Biochemist: A tyrosine stands out as the only aromatic residue in this site on an N-acetyltransferase from Oscillospiraceae, the target of our nanobody.

The target sequence is MSLLAYSDGRVVGRIDSAVIASRFDGSKKAYLDWICVLKSYRHKGVAQKLMGALRRALKEEGIDTLVGLTASNGEAQSFYKSVPNSIMRDTGIWIDIS

The nanobody starts as QVQLVESGGGLVQAGGSLRLSCAASGSIDNIYYMGWYRQAPGKQRELVAVIDRRGKTLYADSVEGRSTISSDNAKNTVYLQLSSLKPEDTAVYYCNAAINLGTDIEILRLYWGQGTQVTVSS

Where do they meet?

Structural biologist: Numbering each chain sequentially, the binder's CDR3 pairs with the target's strand from Met1 to Tyr6 and reaches a helix spanning Val46 to Glu61. Every structure and binding effect here is computed, and none is measured.

Biochemist: The first round makes the CDR3 mutations Asn100Asp, Leu101Tyr, Glu106Leu and Arg109Leu. What happens?

Structural biologist: Predicted binding is improved, and this becomes the parent sequence. Leu101 only grazes the target's Leu3, whereas tyrosine lies against Leu3, Ala53, Arg56, Ala57 and Glu60, hydrogen bonding to Glu60 and the Arg56 backbone. That plausibly helps, though no mutation is isolated. Leu109 gives up a salt bridge to the target's Glu61 but still covers Met1 and Leu3. Leu106 keeps the backbone pairing with Tyr6, and Asp100 makes no lasting contact.

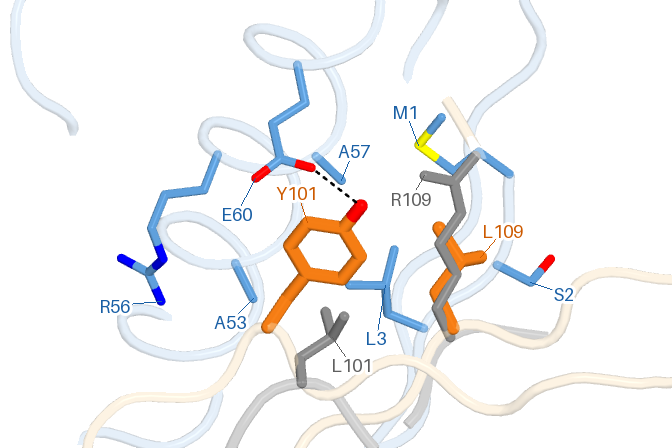
Arg109Leu and Leu101Tyr near the target's Met1, Leu3, Arg56 and Glu60, with old side chains gray, new ones orange and target residues blue. The close-ups each come from a single predicted structure, whose polar contacts are dashed; some don't hold up in repeat predictions, and the text doesn't count them.

Biochemist: What about Ile105Met, Leu106Phe, Leu108Arg and Leu109Ile, all in CDR3?

Structural biologist: They are strongly disfavored by the calculation. No reliable binding mode emerges. The parent's Leu106 and Leu108 both rest on the target's Tyr6, so added bulk or charge may disturb that packing.

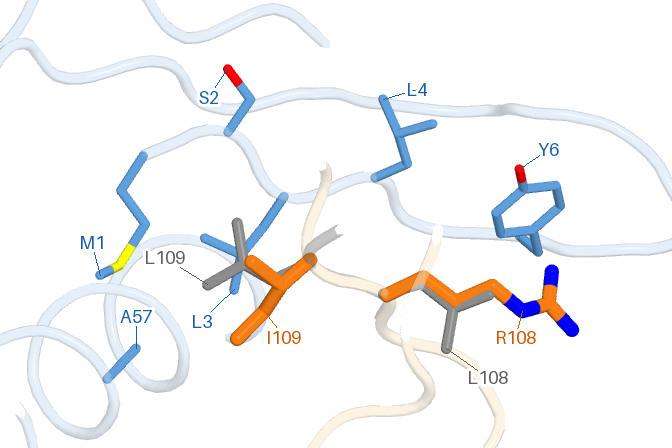
Leu108Arg and Leu109Ile with the target's Met1, Leu3, Leu4 and Tyr6.

Biochemist: And Ile105Leu alone?

Structural biologist: Predicted binding is essentially unchanged, so the parent stays. Isoleucine touches the target's Lys49, and leucine adds Ala5 and Val46 without evident benefit.

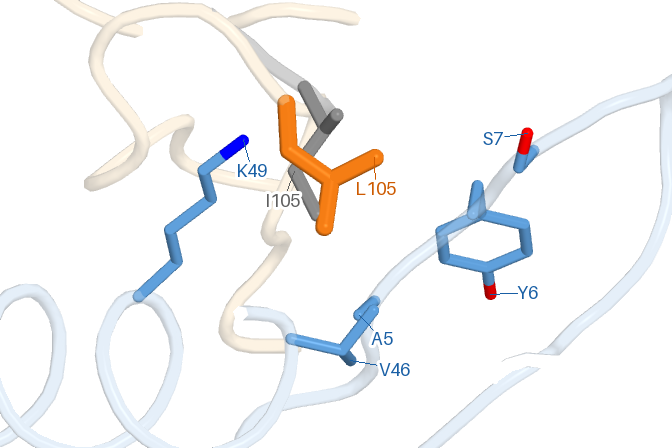
Ile105Leu with the target's Ala5, Val46 and Lys49.

Biochemist: How does Leu110Gln, farther along CDR3, fare?

Structural biologist: It is a better predicted binder and becomes the parent sequence. Either side chain only brushes the target's Ser2, and the binder's Tyr111 loses a hydrogen bond to Glu61, so contacts don't explain the gain. Perhaps a polar residue suits this mostly unengaged position.

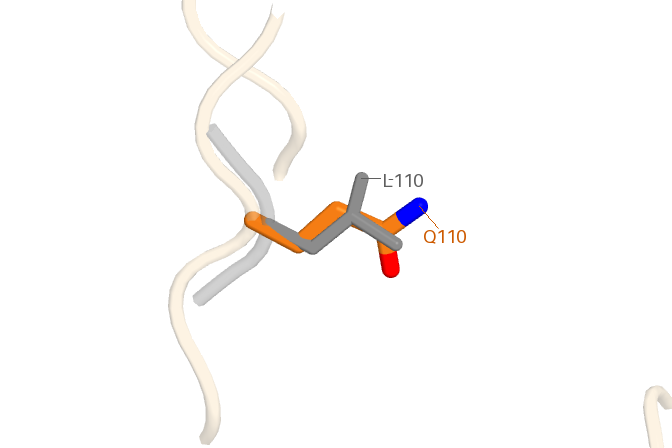
Leu110Gln, with no target residue close enough to draw.

Biochemist: Next come Tyr101Phe and Ile107Arg in CDR3.

Structural biologist: Predicted binding is sharply reduced. The complex can't be modelled with confidence. Ile107 normally nestles between the target's strand and helix, among Leu3, Ala5, Lys49, Leu50 and Ala53, a largely nonpolar spot that probably resists a charge. Phe101 also lacks tyrosine's hydrogen-bonding hydroxyl.

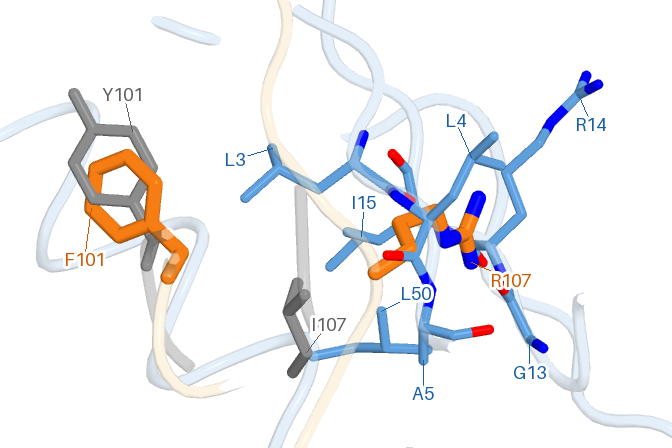
Tyr101Phe and Ile107Arg laid onto the parent's pose, near the target's Leu3, Ala5 and Leu50.

Biochemist: Suppose the mutations are Tyr101Leu and Leu109Glu?

Structural biologist: That gives a poorer predicted binder. Leu101 retains the target's Leu3 but loses the helix, while Glu109 brings a negative charge near the target's Glu61. Both could hurt, despite new hydrogen bonds from the binder's Tyr33 and Gln110 to the strand.

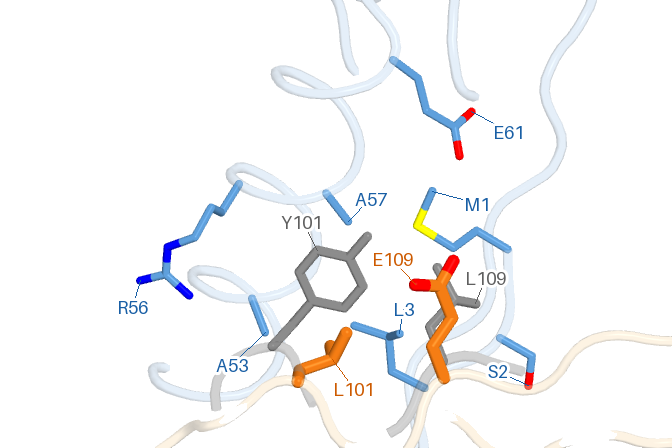
Tyr101Leu and Leu109Glu with the target's Leu3, Ala53, Arg56 and Glu61.

Biochemist: What do Asp104Leu, Ile105Ser, Leu108Ile and Leu109Asp do to CDR3?

Structural biologist: They are expected to reduce affinity greatly. The binder's placement becomes uncertain. Leu104 cannot form aspartate's salt bridge to the target's Lys49, and Ser105 and Asp109 replace nonpolar contacts with polar groups, but blame can't be apportioned.

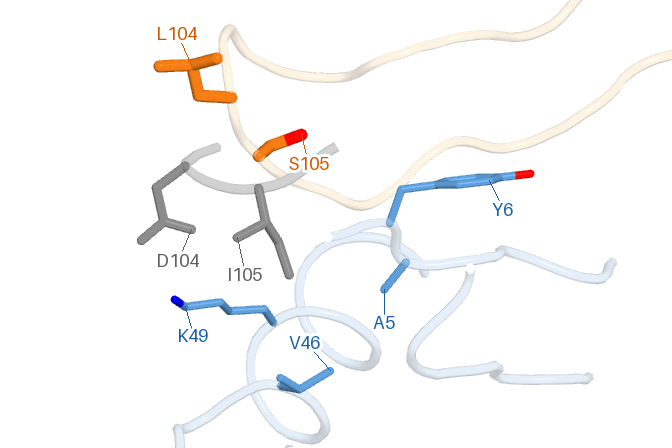
Asp104Leu and Ile105Ser laid onto the parent's pose, near the target's Val46 and Lys49.

Biochemist: And Ile105Leu combined with Ile107Ser?

Structural biologist: The calculation heavily disfavors the pair. It finds no convincing pose. Since Leu105 alone is neutral, serine is the likely cause, being too small and polar to fill the space beside the target's Leu3 and Leu50.

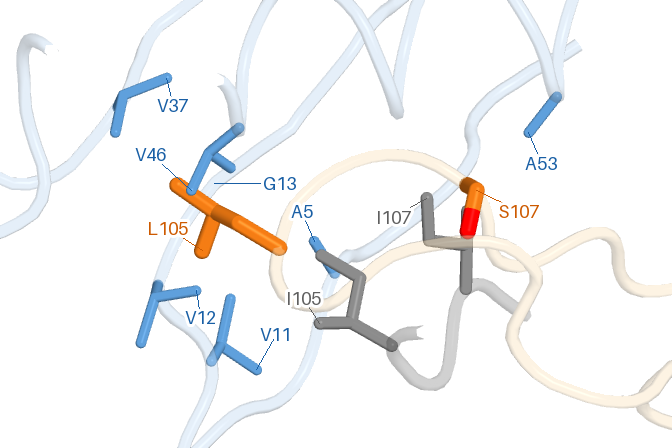
Ile105Leu and Ile107Ser laid onto the parent's pose, near the target's Ala5, Val46 and Ala53.

Biochemist: How about Tyr101Ile with Ile107Trp?

Structural biologist: Predicted binding is much reduced. Here too the arrangement is unresolved. Tryptophan may be too large for isoleucine's niche, and Ile101 has no hydroxyl to offer the target's Glu60.

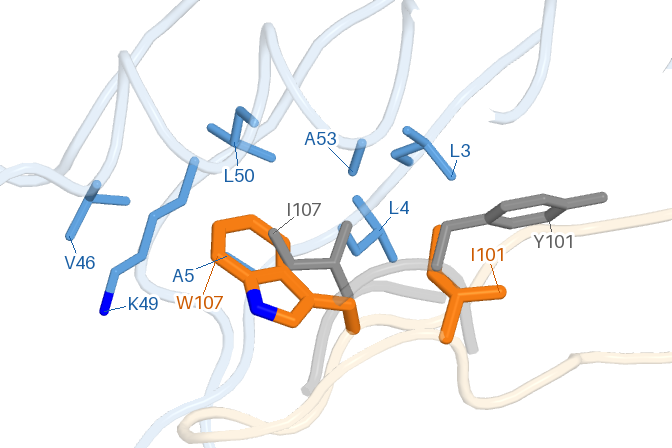
Ile107Trp and Tyr101Ile with the target's Leu3, Ala5, Leu50 and Ala53.

Biochemist: The next round joins Ser27Leu in CDR1 to Gly102Thr, Leu106Trp and Leu109Ile in CDR3.

Structural biologist: The result is a far poorer predicted binder. No trustworthy complex forms. In the parent, Ser27 and Gly102 just skim the target's Glu60 and Arg56, respectively. Thr102 might restrict the loop, or Trp106 might crowd the target's Tyr6.

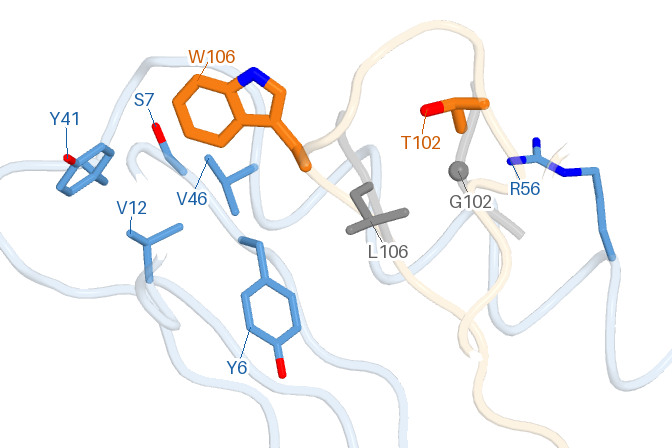
Leu106Trp and Gly102Thr with the target's Tyr6 and Arg56.

Biochemist: What follows from Ser27Asn, Leu106Met, Ile107Thr and Leu109Lys?

Structural biologist: A large drop in affinity is expected. Asn27 gains a hydrogen bond to the target's Glu60, and Met106 and Lys109 preserve their strand contacts. Thr107, however, loses the target's Lys49 and Leu50, again suggesting that a small polar residue fills this niche badly.

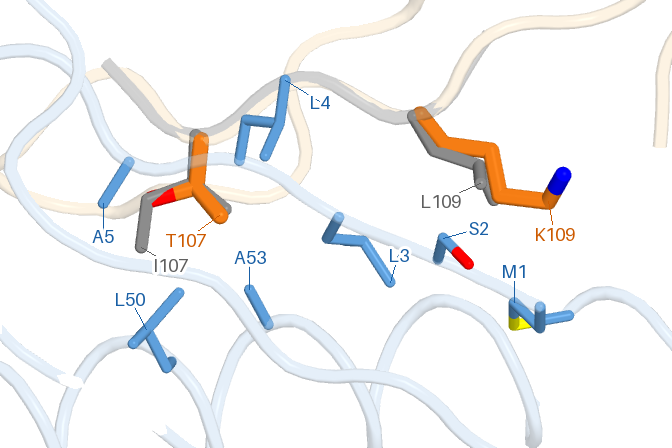
Ile107Thr and Leu109Lys with the target's Met1, Leu3, Ala5 and Leu50.

Biochemist: And Ser27Asn by itself?

Structural biologist: Predicted binding is about the same, so it isn't kept. Asparagine leans more fully on the target's Glu60, without the hydrogen bond. The previous loss therefore probably comes from CDR3.

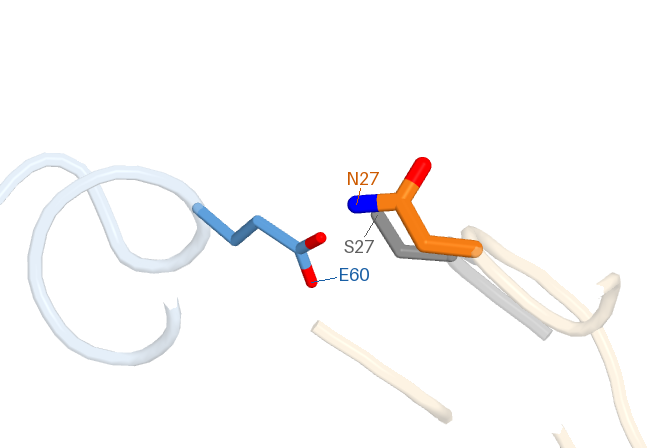
Ser27Asn beside the target's Glu60.

Biochemist: What about Asp104Ser with Leu106Val?

Structural biologist: The calculation neither favors nor disfavors them, and the parent stands. Ser104 replaces the salt bridge to the target's Lys49 with a hydrogen bond, while Val106 still pairs with Tyr6 and touches its side chain. The salt bridge seems dispensable, at least in this combination.

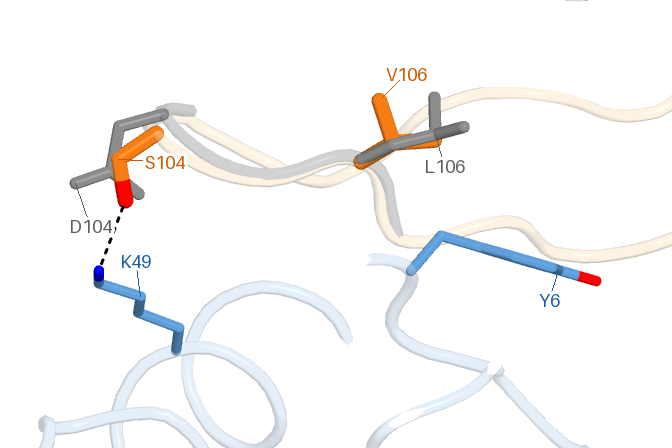
Leu106Val and Asp104Ser with the target's Tyr6 and Lys49.

Biochemist: Then Leu108Lys, alone in CDR3?

Structural biologist: It is expected to reduce affinity severely. Lysine keeps both the backbone hydrogen bond to the target's Leu4 and the contact with Tyr6, so the pattern of contacts offers no explanation. I infer that this hydrophobic strand surface prefers leucine to a flexible, charged chain.

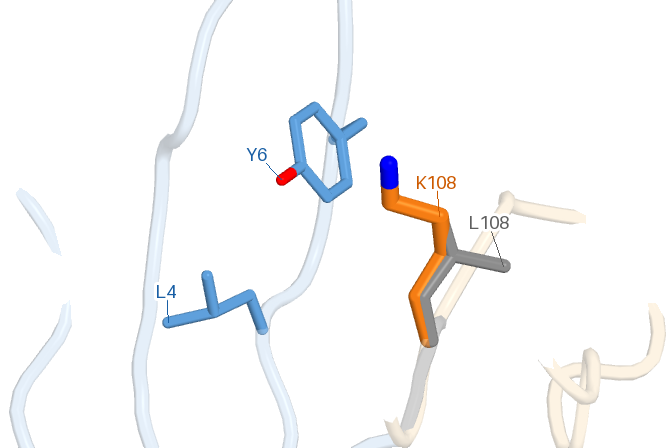
Leu108Lys with the target's Leu4 and Tyr6.

Biochemist: How do Tyr33Asn in CDR1 and Ile99Val in CDR3 fare?

Structural biologist: They are expected to enhance affinity, giving a new parent sequence. Neither position consistently touches the target, before or after. The binder's Gln1, in the framework, and Ser27 gain hydrogen bonds to the target's Glu60, so the smaller residues may let the nanobody settle differently.

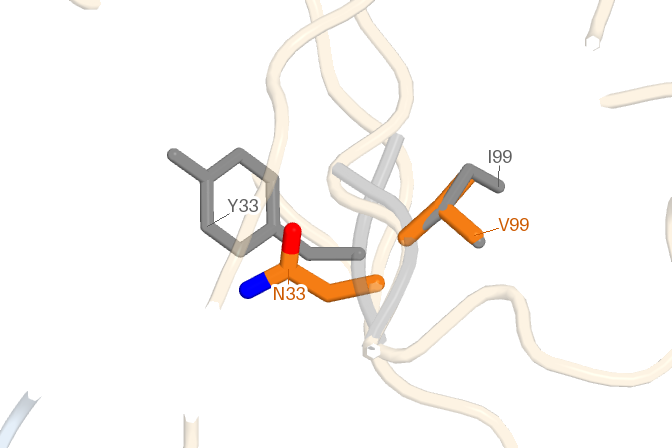
Tyr33Asn and Ile99Val, with no target residue close enough to draw.

Biochemist: Now take Ile28Thr in CDR1 and Leu58Glu in CDR2, with Tyr101Leu and Ile105Leu.

Structural biologist: Predicted binding is reduced. Positions 28 and 58 stay off the interface, and Leu105 again reaches the target's Ala5 and Val46. Leu101 only grazes Leu3 and Ala53, and the hydrogen bonds to Glu60 disappear. Losing tyrosine is the likeliest cost.

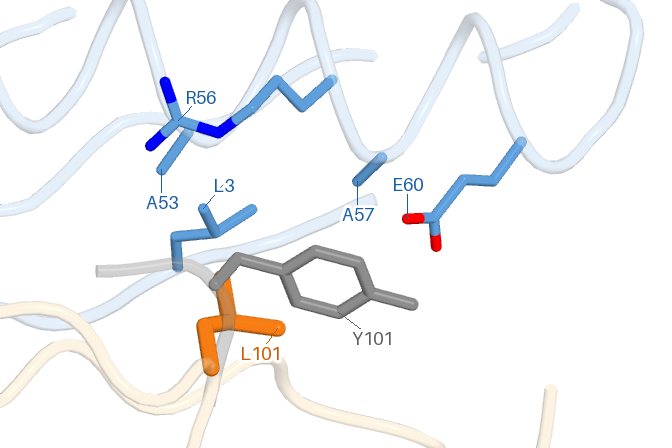
Tyr101Leu with the target's Leu3, Ala53, Arg56 and Glu60.

Biochemist: What of Asn33Tyr, Tyr101Leu, Leu106Ile and Leu109Arg?

Structural biologist: This is a much poorer predicted binder. Arg109 restores the salt bridge to the target's Glu61, Ile106 holds Tyr6 and Tyr33 brushes Leu4. But Leu101 leaves the helix, the Glu60 hydrogen bonds go, and Ile107 slips off Ala5. The salt bridge apparently cannot compensate.

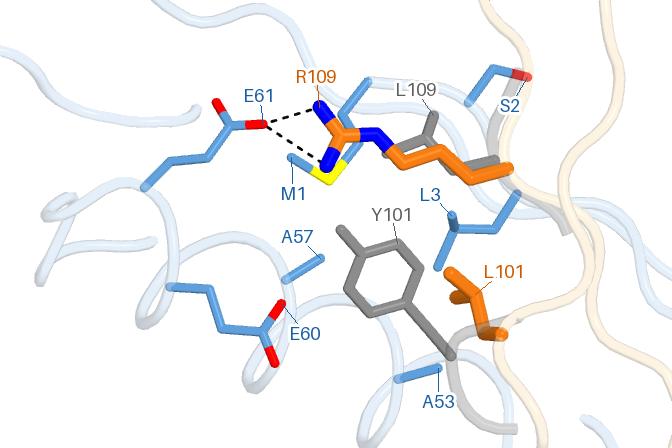
Tyr101Leu and Leu109Arg with the target's Leu3, Glu60 and Glu61.

Biochemist: And Arg54Tyr with Leu58Glu, both in CDR2?

Structural biologist: Predicted binding hardly changes, and neither is carried forward. Old and new residues alike make no steady contact with the target.

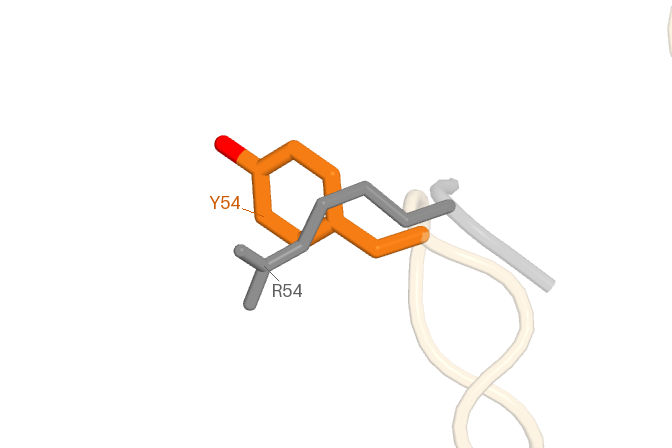
Arg54Tyr, with no target residue close enough to draw.

Biochemist: What happens with Tyr101Met, Asp104Asn, Leu108Val and Leu109Ile?

Structural biologist: The calculation disfavors them. Met101 keeps the target's Leu3, Ala53 and the Arg56 backbone hydrogen bond, but loses Ala57 and Glu60. Asn104 gives up the Lys49 salt bridge, while Val108 and Ile109 maintain the strand contacts. Weaker engagement of the helix may be responsible.

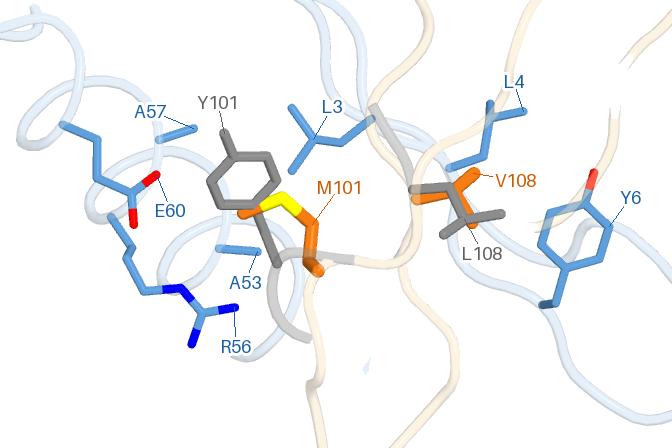
Tyr101Met and Leu108Val with the target's Leu3, Leu4, Tyr6, Arg56 and Glu60.

Biochemist: Which design comes out best overall?

Structural biologist: The one carrying Tyr33Asn, Ile99Val, Asn100Asp, Leu101Tyr, Glu106Leu, Arg109Leu and Leu110Gln. It is a far better predicted binder than the start, with moderate confidence in the modelled interface.

Its sequence is QVQLVESGGGLVQAGGSLRLSCAASGSIDNIYNMGWYRQAPGKQRELVAVIDRRGKTLYADSVEGRSTISSDNAKNTVYLQLSSLKPEDTAVYYCNAAVDYGTDILILLQYWGQGTQVTVSS

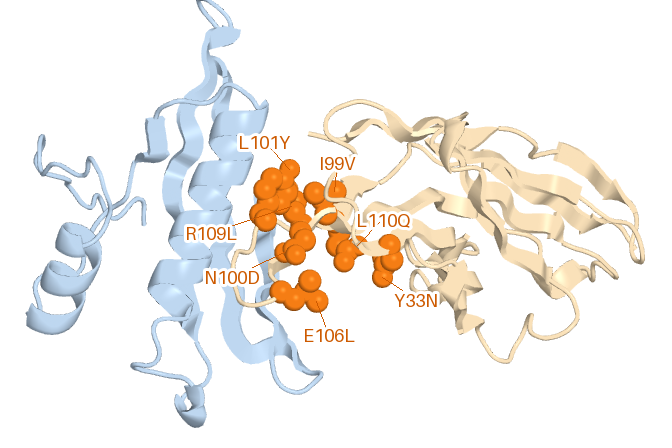
The final complex, with the target pale blue, the binder pale orange and side chains that differ from the start as orange spheres.

Biochemist: So what does this target want from a binder?

Structural biologist: The predictions favor a CDR3 that pairs with the target's strand and also grips its helix. On the binder, they favor tyrosine at 101 to span Leu3 and Glu60, isoleucine at 107 between strand and helix, and leucine at 108 against Tyr6. Aliphatic residues suit 105, 106 and 109, position 104 accepts aspartate or serine facing Lys49, and glutamine beats leucine at 110. Asn33 and Val99 appear to help indirectly as a pair.

They disfavor lysine at 108 most clearly, since that mutation is isolated. Judging from combined mutations, also avoid replacing Tyr101, putting polar, charged or bulky residues at 107, aromatics at 106, or an acid at 109 near the target's Glu61.